Designing a minibinder against a CobW C-terminal domain-containing protein

The target was a CobW C-terminal domain-containing protein from Alphaproteobacteria, possibly a single domain of it.

Target sequence: MLLGLAAAAEDDLDSRPSHHDDEDEHDHDDFETFSLDFAAVPEPQALVARLEPVIAAHDILRIKGFVAVEGKTMRLVVQAVGGRVQHYYDRDWQPGEGHTSRLVVIGQQGLDQAAISAAITDRN

Starting binder sequence: HRLSLREVLRRLRRWADRQNPYLKRQAKIFLRDIRQYVRANDPSDAAYWLRSIDFAYEFFEEMGARDIGELARLLEQLKEHVRQ

Predicted structure:
């Protein structure tokens, strides 16, 4: 899977047709992306409820990924943008995927990764 | 007229460039995700990606993005490519 930021870095460097439109910024996309890995959670609703406040507190642009829930064979899809959070079970975990959670966090450069990680995972 | 996937993505990029700075950033993230999805389209993830496209549309509509009708038409064509 190609990470969006790898492509973003290339776009940023090429200065895409960022000429005049003038007070349009030159394309310095300062996106930062990092992943959180954590164990299956017992109460997915508590995790989901924390996402909007964490997004607001840390200027996060997007959170997305899959959450493993104790006692469930299906993966929980989580997607958040702005004040919108969507979550639903979409399919069973495949044998090679493991029963573990991963969320990708995307924001402008300067994300406090340690604080964000603690807010999402340590306060279930 | 049915647009090629490449032309759909190009027009989505131009649409994104007309948005305010915040929505432009969000649209660029969405576009990069879509490019990755198109390359690695896994049949077991098709529902996830179709719902992800709808989720993005709902966000931009709620936020009052410019030219929302053009976005709707482009995303409909994108979903047609996903279903193939």
């Amino acid at each position: 899977m190609l990470l969006g930021l790898a492509a973003a870095a290339e776009d940023d460097l090429d200065s895409r047709p960022s000429h005049h439109d003038d007070e349009d910024e030159h394309d310095h996309d300062d996106f930062e992306t990092f992943s959180l890995d954590f164990a299956a959670v017992p109460e997915p609703q508590a995790l989901v409820a924390r996402l909007e406040p964490v997004i607001a507190a840390h200027d996060i642009l997007r959170i997305k990924g899959f959450v493993a829930v104790e006692g469930k064979t299906m993966r929980l899809v989580v997607q958040a943008v702005g004040g919108r959070v969507q979550h639903y079970y979409d399919r069973d975990w495949q044998p090679g995927e493991g029963h573990t959670s991963r969320l990708v966090v995307i924001g402008q450069q300067g994300l406090d990764q340690a604080a964000i990680s603690a807010a999402i995972t340590d306060r279930n | 007229h049915r647009l090629s996937l490449r032309e759909v993505l190009r027009r989505l990029r131009r649409w994104a460039d007309r948005q305010n700075p915040y929505l432009k950033r969000q649209a660029k993230i969405f576009l990069r995700d879509i490019r990755q999805y198109v390359r690695a389209n896994d049949p077991s993830d098709a529902a996830y990606w179709l719902r992800s496209i709808d989720f993005a549309y709902e966000f931009f509509e709620e936020m009052g993005a410019r030219d929302i009708g053009e976005l709707a038409r482009l995303l409909e064509q994108l979903k047609e490519h996903v279903r193939q």

The structures and outcomes described here are a model's predictions, and none was verified by measurement.

The first variant of the binder carried K to R at position 28 and Y to F at position 48. The predicted verdict was an impaired binder. K28, in the second helix, had formed salt bridges with the target's D27 and D29 and rested on its F31, whereas arginine kept only the bridge to D29. F48, in the third helix, still lay against the target's F66 and V77 and added Q79. The losses at 28 may have mattered more, but the binder also shifted, so the starting design remained the current lead.

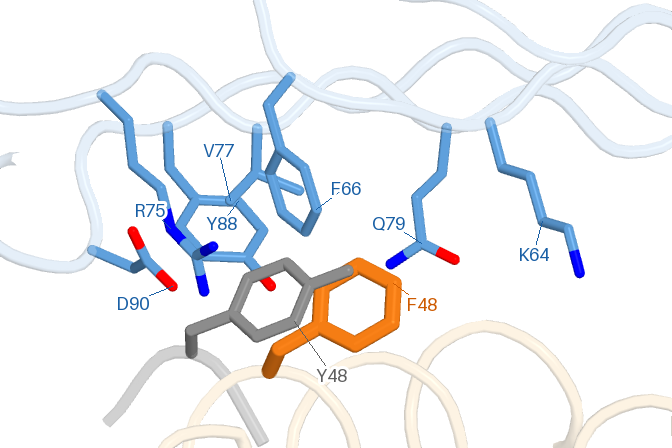
Y to F at binder position 48 near the target's F66, V77 and Q79, with the old side chain gray, the new one orange and target residues blue. These views use one predicted model apiece and draw its polar contacts as dashes; the description keeps to bonds found in a majority of the models.

What E to I at position 58 and F to W at position 59 did, basically, was sharply reduce predicted binding. Both sat in the third helix. Isoleucine, having no charge, gave up the salt bridge from E58 to the target's R84. Tryptophan kept phenylalanine's contacts with the target's V81 and R84 and added a hydrogen bond to the V81 backbone. That apparently could not offset the lost bridge and the polar contacts lost in the second helix.

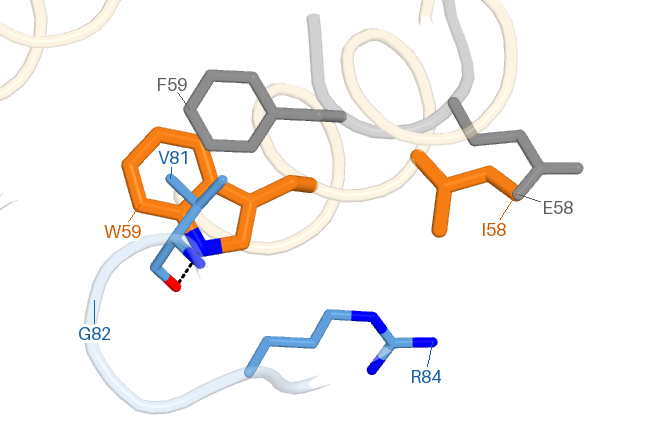
F to W at 59 and E to I at 58, beside the target's V81, G82 and R84.

Given I to D at position 29 and R to K at position 51, the model expected greatly diminished binding, and it could not place the binder reliably. I29 had nestled against the target's F31, L61 and I106, and R51 had lain along its Y88. Burying a charge in that greasy patch was a plausible cause, though the lysine was not tested separately.

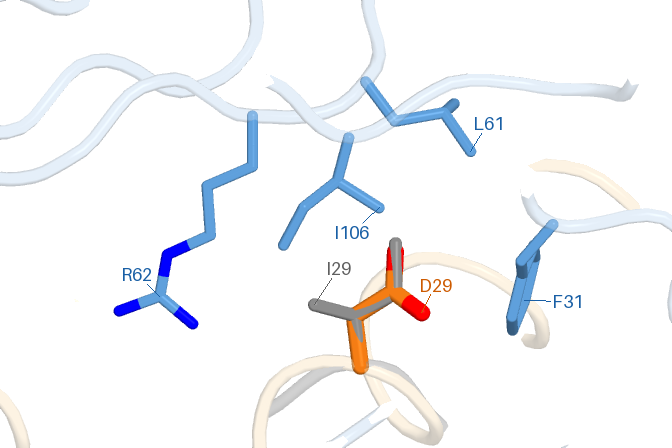
I to D at 29, overlaid on the earlier pose, with the target's F31, L61, R62 and I106.

Next came Y to W at position 48 with R to Y at position 51, and the computed verdict was a badly impaired binder. The old residues had covered the target's F66, V77 and Y88. The new rings might have crowded that surface, but no trustworthy arrangement emerged to show it.

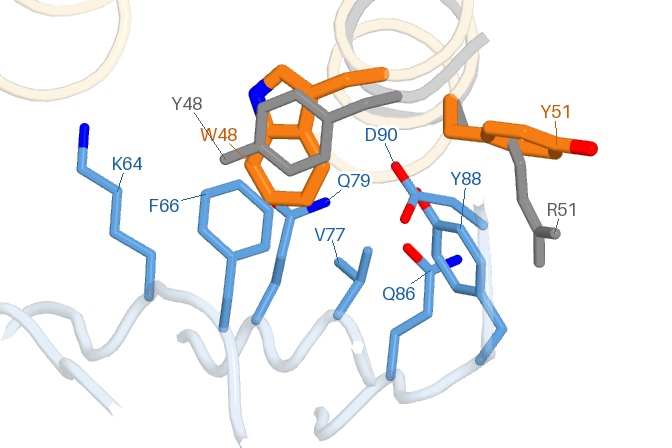
Y to W at 48 and R to Y at 51, overlaid on the earlier pose, near the target's F66, V77 and Y88.

What R to D at position 32 and F to Q at position 59 did was cut predicted binding steeply. R32 had only grazed the target's F31, and aspartate found no stable partner. Glutamine still reached the target's V81 and R84, but with a polar amide in place of a broad ring. The binder moved, losing salt bridges from K28 to the target's D27 and from E58 to its R84.

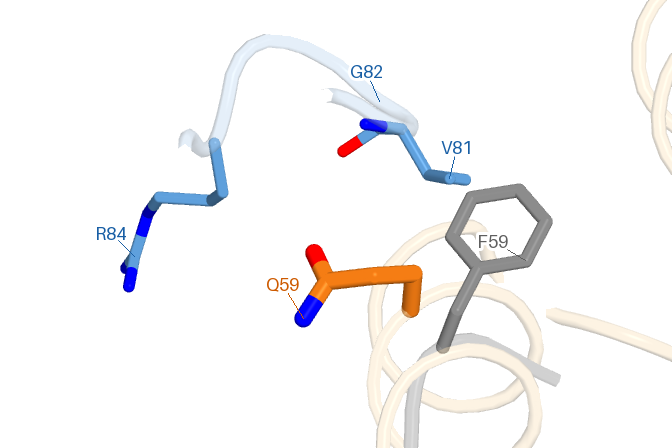
F to Q at 59, with the target's V81, G82 and R84.

With R to W at position 51 and F to Y at position 55, the model expected much weaker binding. Tryptophan extended arginine's reach from the target's Y88 to its V77, Q79 and Q86. F55 had spanned the target's Q79, A80, V81, R84, V85 and Q86. Tyrosine hydrogen-bonded to the R84 backbone but let go of A80 and V85. Perhaps the extra bulk unseated a close fit, since the binder shifted and R25 lost its hydrogen bond to the target's Q108.

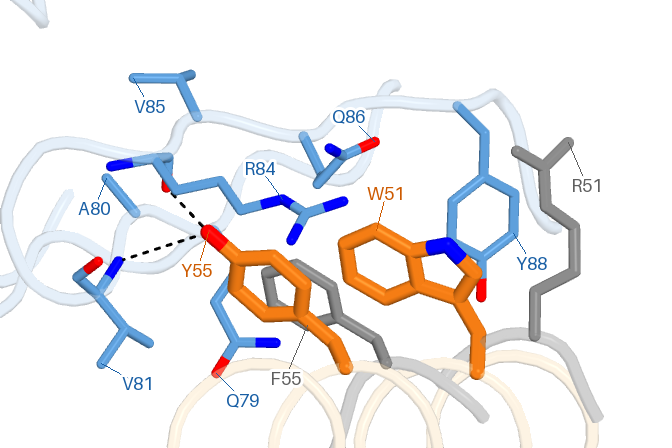
F to Y at 55 and R to W at 51, among target residues including Q79, R84 and Y88.

For F to M at position 30 with E to F at position 62, the prediction was a severely impaired binder. The binder's F30 had just brushed the target's R62, and its E62 had paired with the target's R84. Phenylalanine could not keep that charge pairing, but the model found no dependable placement, leaving the cause unresolved.

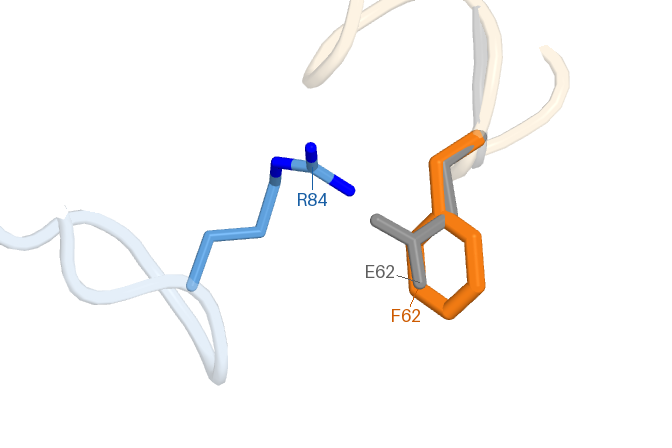
E to F at 62, overlaid on the earlier pose, beside the target's R84.

What F to L at position 59 and E to W at position 62 did was lower predicted binding a great deal. Leucine held the target's V81 but no longer reached its R84, while tryptophan replaced the salt bridge to R84 with simple contact. Loosening the hold on that arginine from both positions may have been costly. The binder's D33 also lost its bridge to the target's R62.

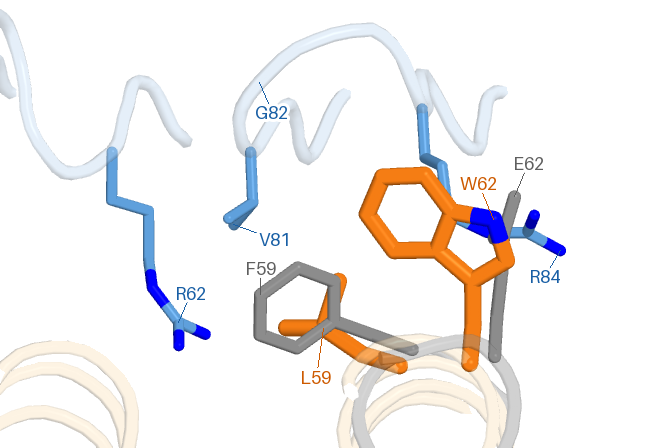
F to L at 59 and E to W at 62, with the target's R62, V81, G82 and R84.

Given I to A at position 29 and R to W at position 32, the model expected improved binding. Alanine kept the target's F31 and L61 but released I106. Tryptophan, where arginine had hardly made contact, covered both F31 and I106. The small residue may have made room for the large ring on this hydrophobic patch, though neither was tested alone. As the binder resettled, F30 and D33 pressed against the target's R62, and Q26 hydrogen-bonded to its G82 backbone. This variant became the current lead, and both substitutions were carried forward.

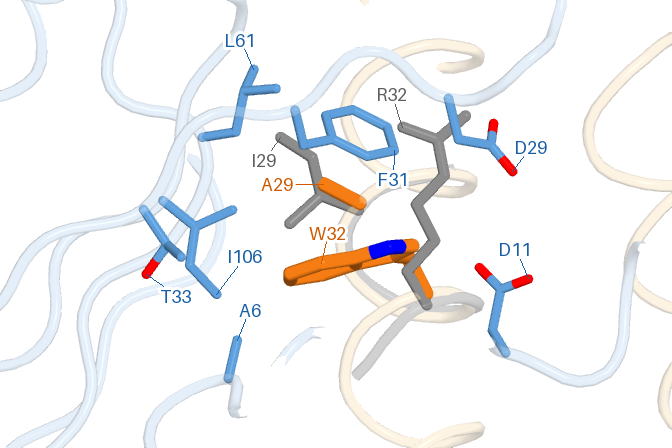
R to W at 32 and I to A at 29 near the target's F31, L61 and I106, with the old binder overlaid on the new pose.

The next variant had Y to L at position 48 and F to R at position 55, and it came out as a far poorer binder in the prediction. In the current lead, Y48 hydrogen-bonded to the target's R62, which leucine could not do. Of the broad target surface under F55, arginine retained only Q86. A flexible, positive side chain probably suited that site poorly, especially beside the target's R84.

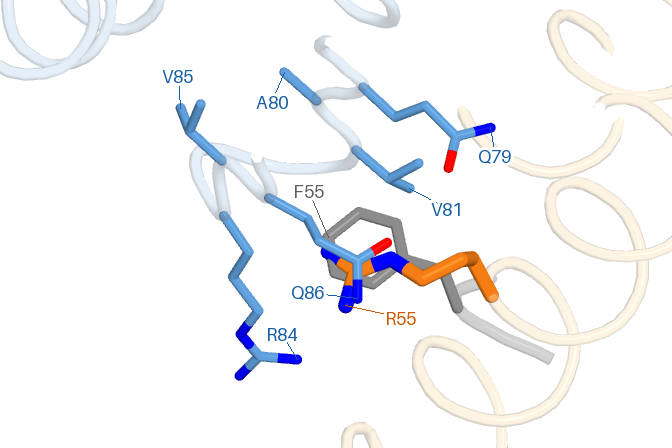
F to R at 55, facing the target's Q79, A80, V81, R84, V85 and Q86.

What Y to F at position 22 and F to D at position 59 did was strongly reduce modelled binding. Y22 had skimmed the target's G82 and G83, and phenylalanine made no lasting contact. Aspartate gained a salt bridge to the target's R84 but lost G82, and the binder's F55 slid off the target's A80 and V81. A charge pair seemed a poor trade for an aromatic ring here.

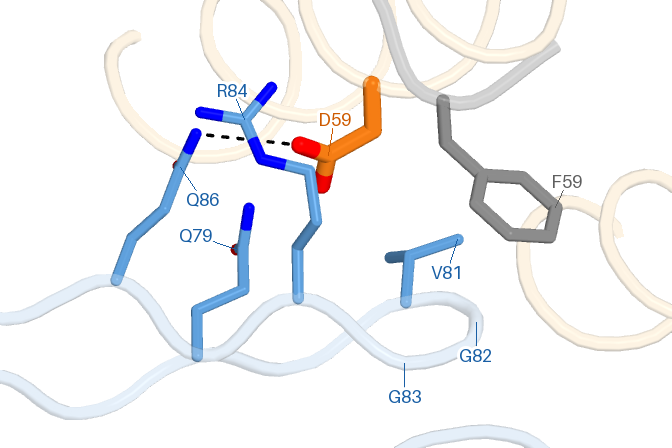
F to D at 59, near the target's V81, G82 and R84.

Given Q to I at position 26 and D to E at position 45, expected binding was heavily diminished. Isoleucine stayed on the target's L61 but could not make glutamine's hydrogen bond to its G82 backbone. The loop residue at 45 lost a faint contact with the target's L2 and L3. The larger harm may have come from the accompanying shift, which pulled A29 off the target's L61 and W32 off its F31.

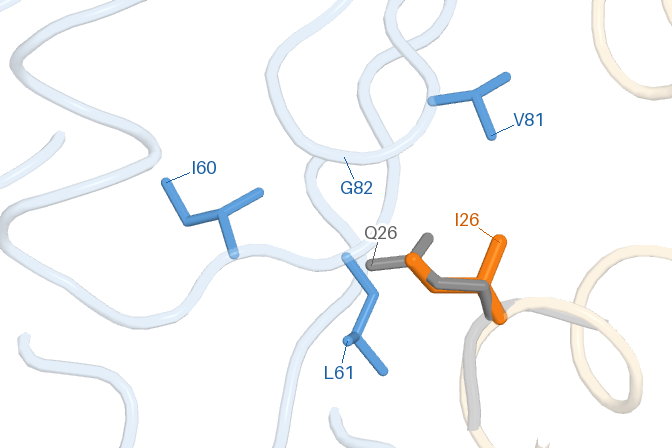
Q to I at 26, with the target's I60, L61, V81 and G82.

For Q to K at position 26 with R to K at position 35, the predicted verdict was a roughly equivalent binder. K26 also gave up the hydrogen bond, but it lay against the target's L61 and G82 and formed a salt bridge with its D59, possibly an even exchange. Neither residue at 35 engaged the target consistently. The current lead stayed.

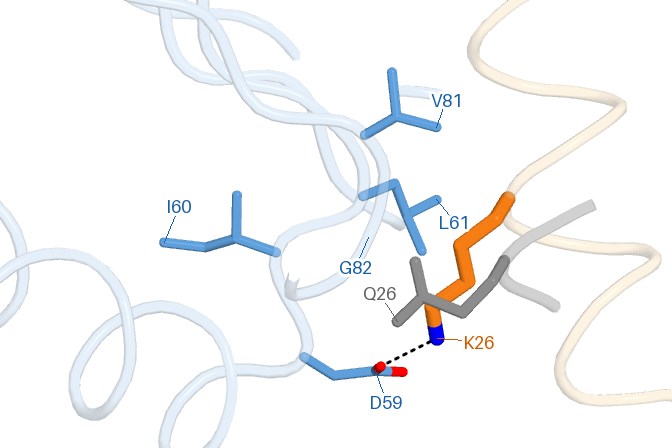
Q to K at 26, near the target's D59, L61 and G82.

What K to L at position 24 and R to Q at position 25 did was reduce predicted binding. Position 24 had no regular partner before or after, while position 25 moved from the target's Q108 to its L61. The binder's K28 and A29 both left the target's F31, which suggested again that covering this ring mattered.

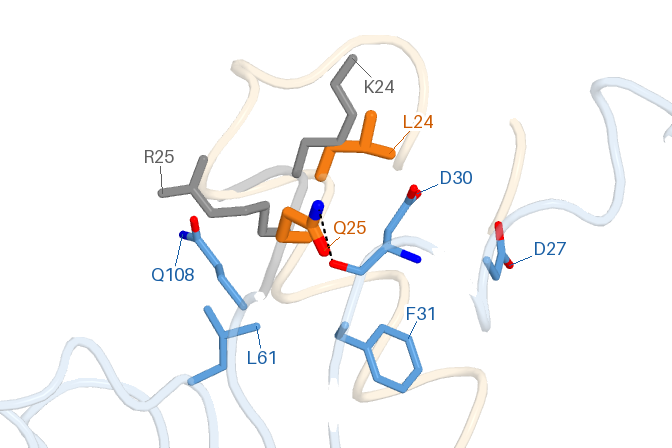
R to Q at 25 and K to L at 24, near the target's F31, L61 and Q108.

With R to K at position 13 and E to M at position 62, the model expected diminished binding. Position 13, in the first helix, had no sustained target contact either way. Methionine touched the target's R84 without glutamate's salt bridge. The binder also shifted, taking F30 off the target's R62 and D33 off its I106, so the missing charge need not have been the explanation.

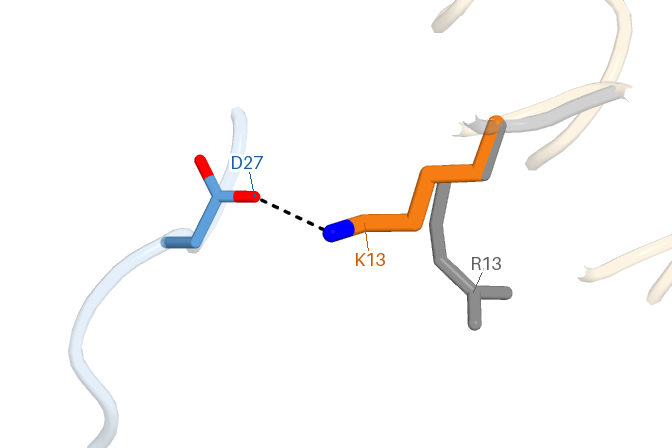
R to K at 13 and the target's D27, with the old binder overlaid on the new pose.

Then came D to V at position 45 with E to F at position 62, judged by the model to be about an equivalent binder. Valine settled against the target's L3, which aspartate had only skirted, and phenylalanine lay against its R84. An aromatic face can sit well on arginine, so the salt bridge appeared dispensable in this setting, although the valine may have compensated. Neither substitution was kept.

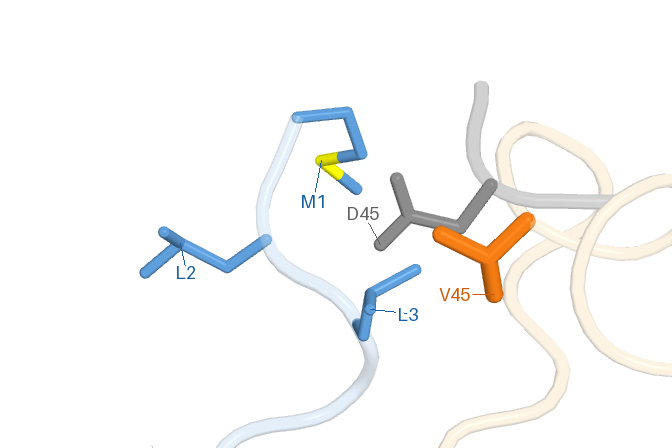
D to V at 45, beside the target's M1, L2 and L3.

What D to E at position 33 and A to E at position 56 did was leave predicted binding much as it was. E33 preserved aspartate's salt bridges to the target's R62 and K64. A56 had scarcely met the target's V81, and glutamate there joined the same basic pair. The added attraction brought no net gain, perhaps because A29 slipped from the target's L61 and F30 from its R62. The current lead was unchanged.

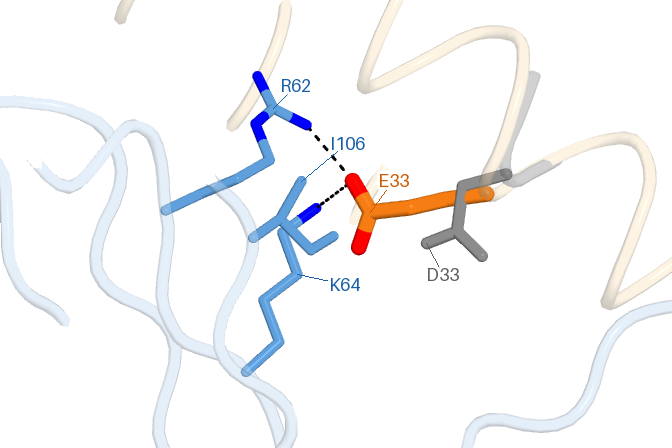
D to E at 33, with the target's R62, K64 and I106.

Given F to Y at position 30 and F to Y at position 59, the model expected improved binding. Y30 kept phenylalanine's contact with the target's R62 and added V81, while Y59 still covered its V81, G82 and R84. The binder's F60 also came to rest on V81. Neither hydroxyl made an evident hydrogen bond to the target, so closer packing around V81 was the likelier benefit, with the credit not separable. Both substitutions were kept.

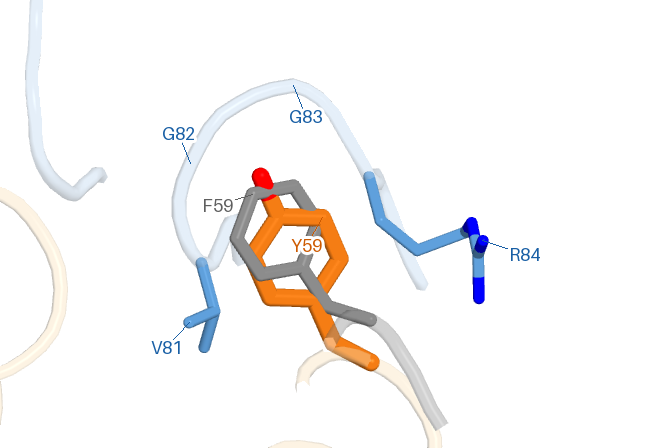
F to Y at 59, against the target's V81, G82, G83 and R84.

That variant was the best overall, with a confidently modelled interface and predicted binding far better than at the start. It carried I to A at position 29, F to Y at position 30, R to W at position 32 and F to Y at position 59.

Final binder sequence: HRLSLREVLRRLRRWADRQNPYLKRQAKAYLWDIRQYVRANDPSDAAYWLRSIDFAYEYFEEMGARDIGELARLLEQLKEHVRQ

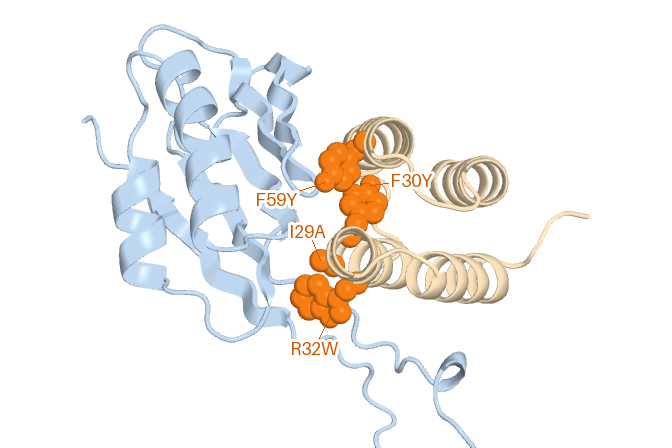
The whole final complex, with the target pale blue, the binder pale orange and side chains that differ from the start as orange spheres.

So what did this target want? Substitutions came in pairs, which made lessons about single positions tentative. In the binder's second helix, the predictions favored a small residue at 29 together with tryptophan at 32, covering the target's F31, L61 and I106. They favored tyrosine at 30 against the target's R62 and V81, an acid at 33 for its R62 and K64, and keeping lysine at 28 for its D27 and F31. In the third helix, they favored phenylalanine at 55 and tyrosine at 59 over the target's surface from Q79 to Q86, with Y48, R51 and S52 retained alongside. Position 62 could meet the target's R84 with glutamate or, in one setting, phenylalanine.

The predictions argued against acids at 29, 32 or 59, against giving up the ring at 55 or 59, and against larger rings at 48, 51 or 55. Above all, they favored keeping the target's F31 and V81 well covered, and an extra salt bridge or hydrogen bond did not by itself make a design better.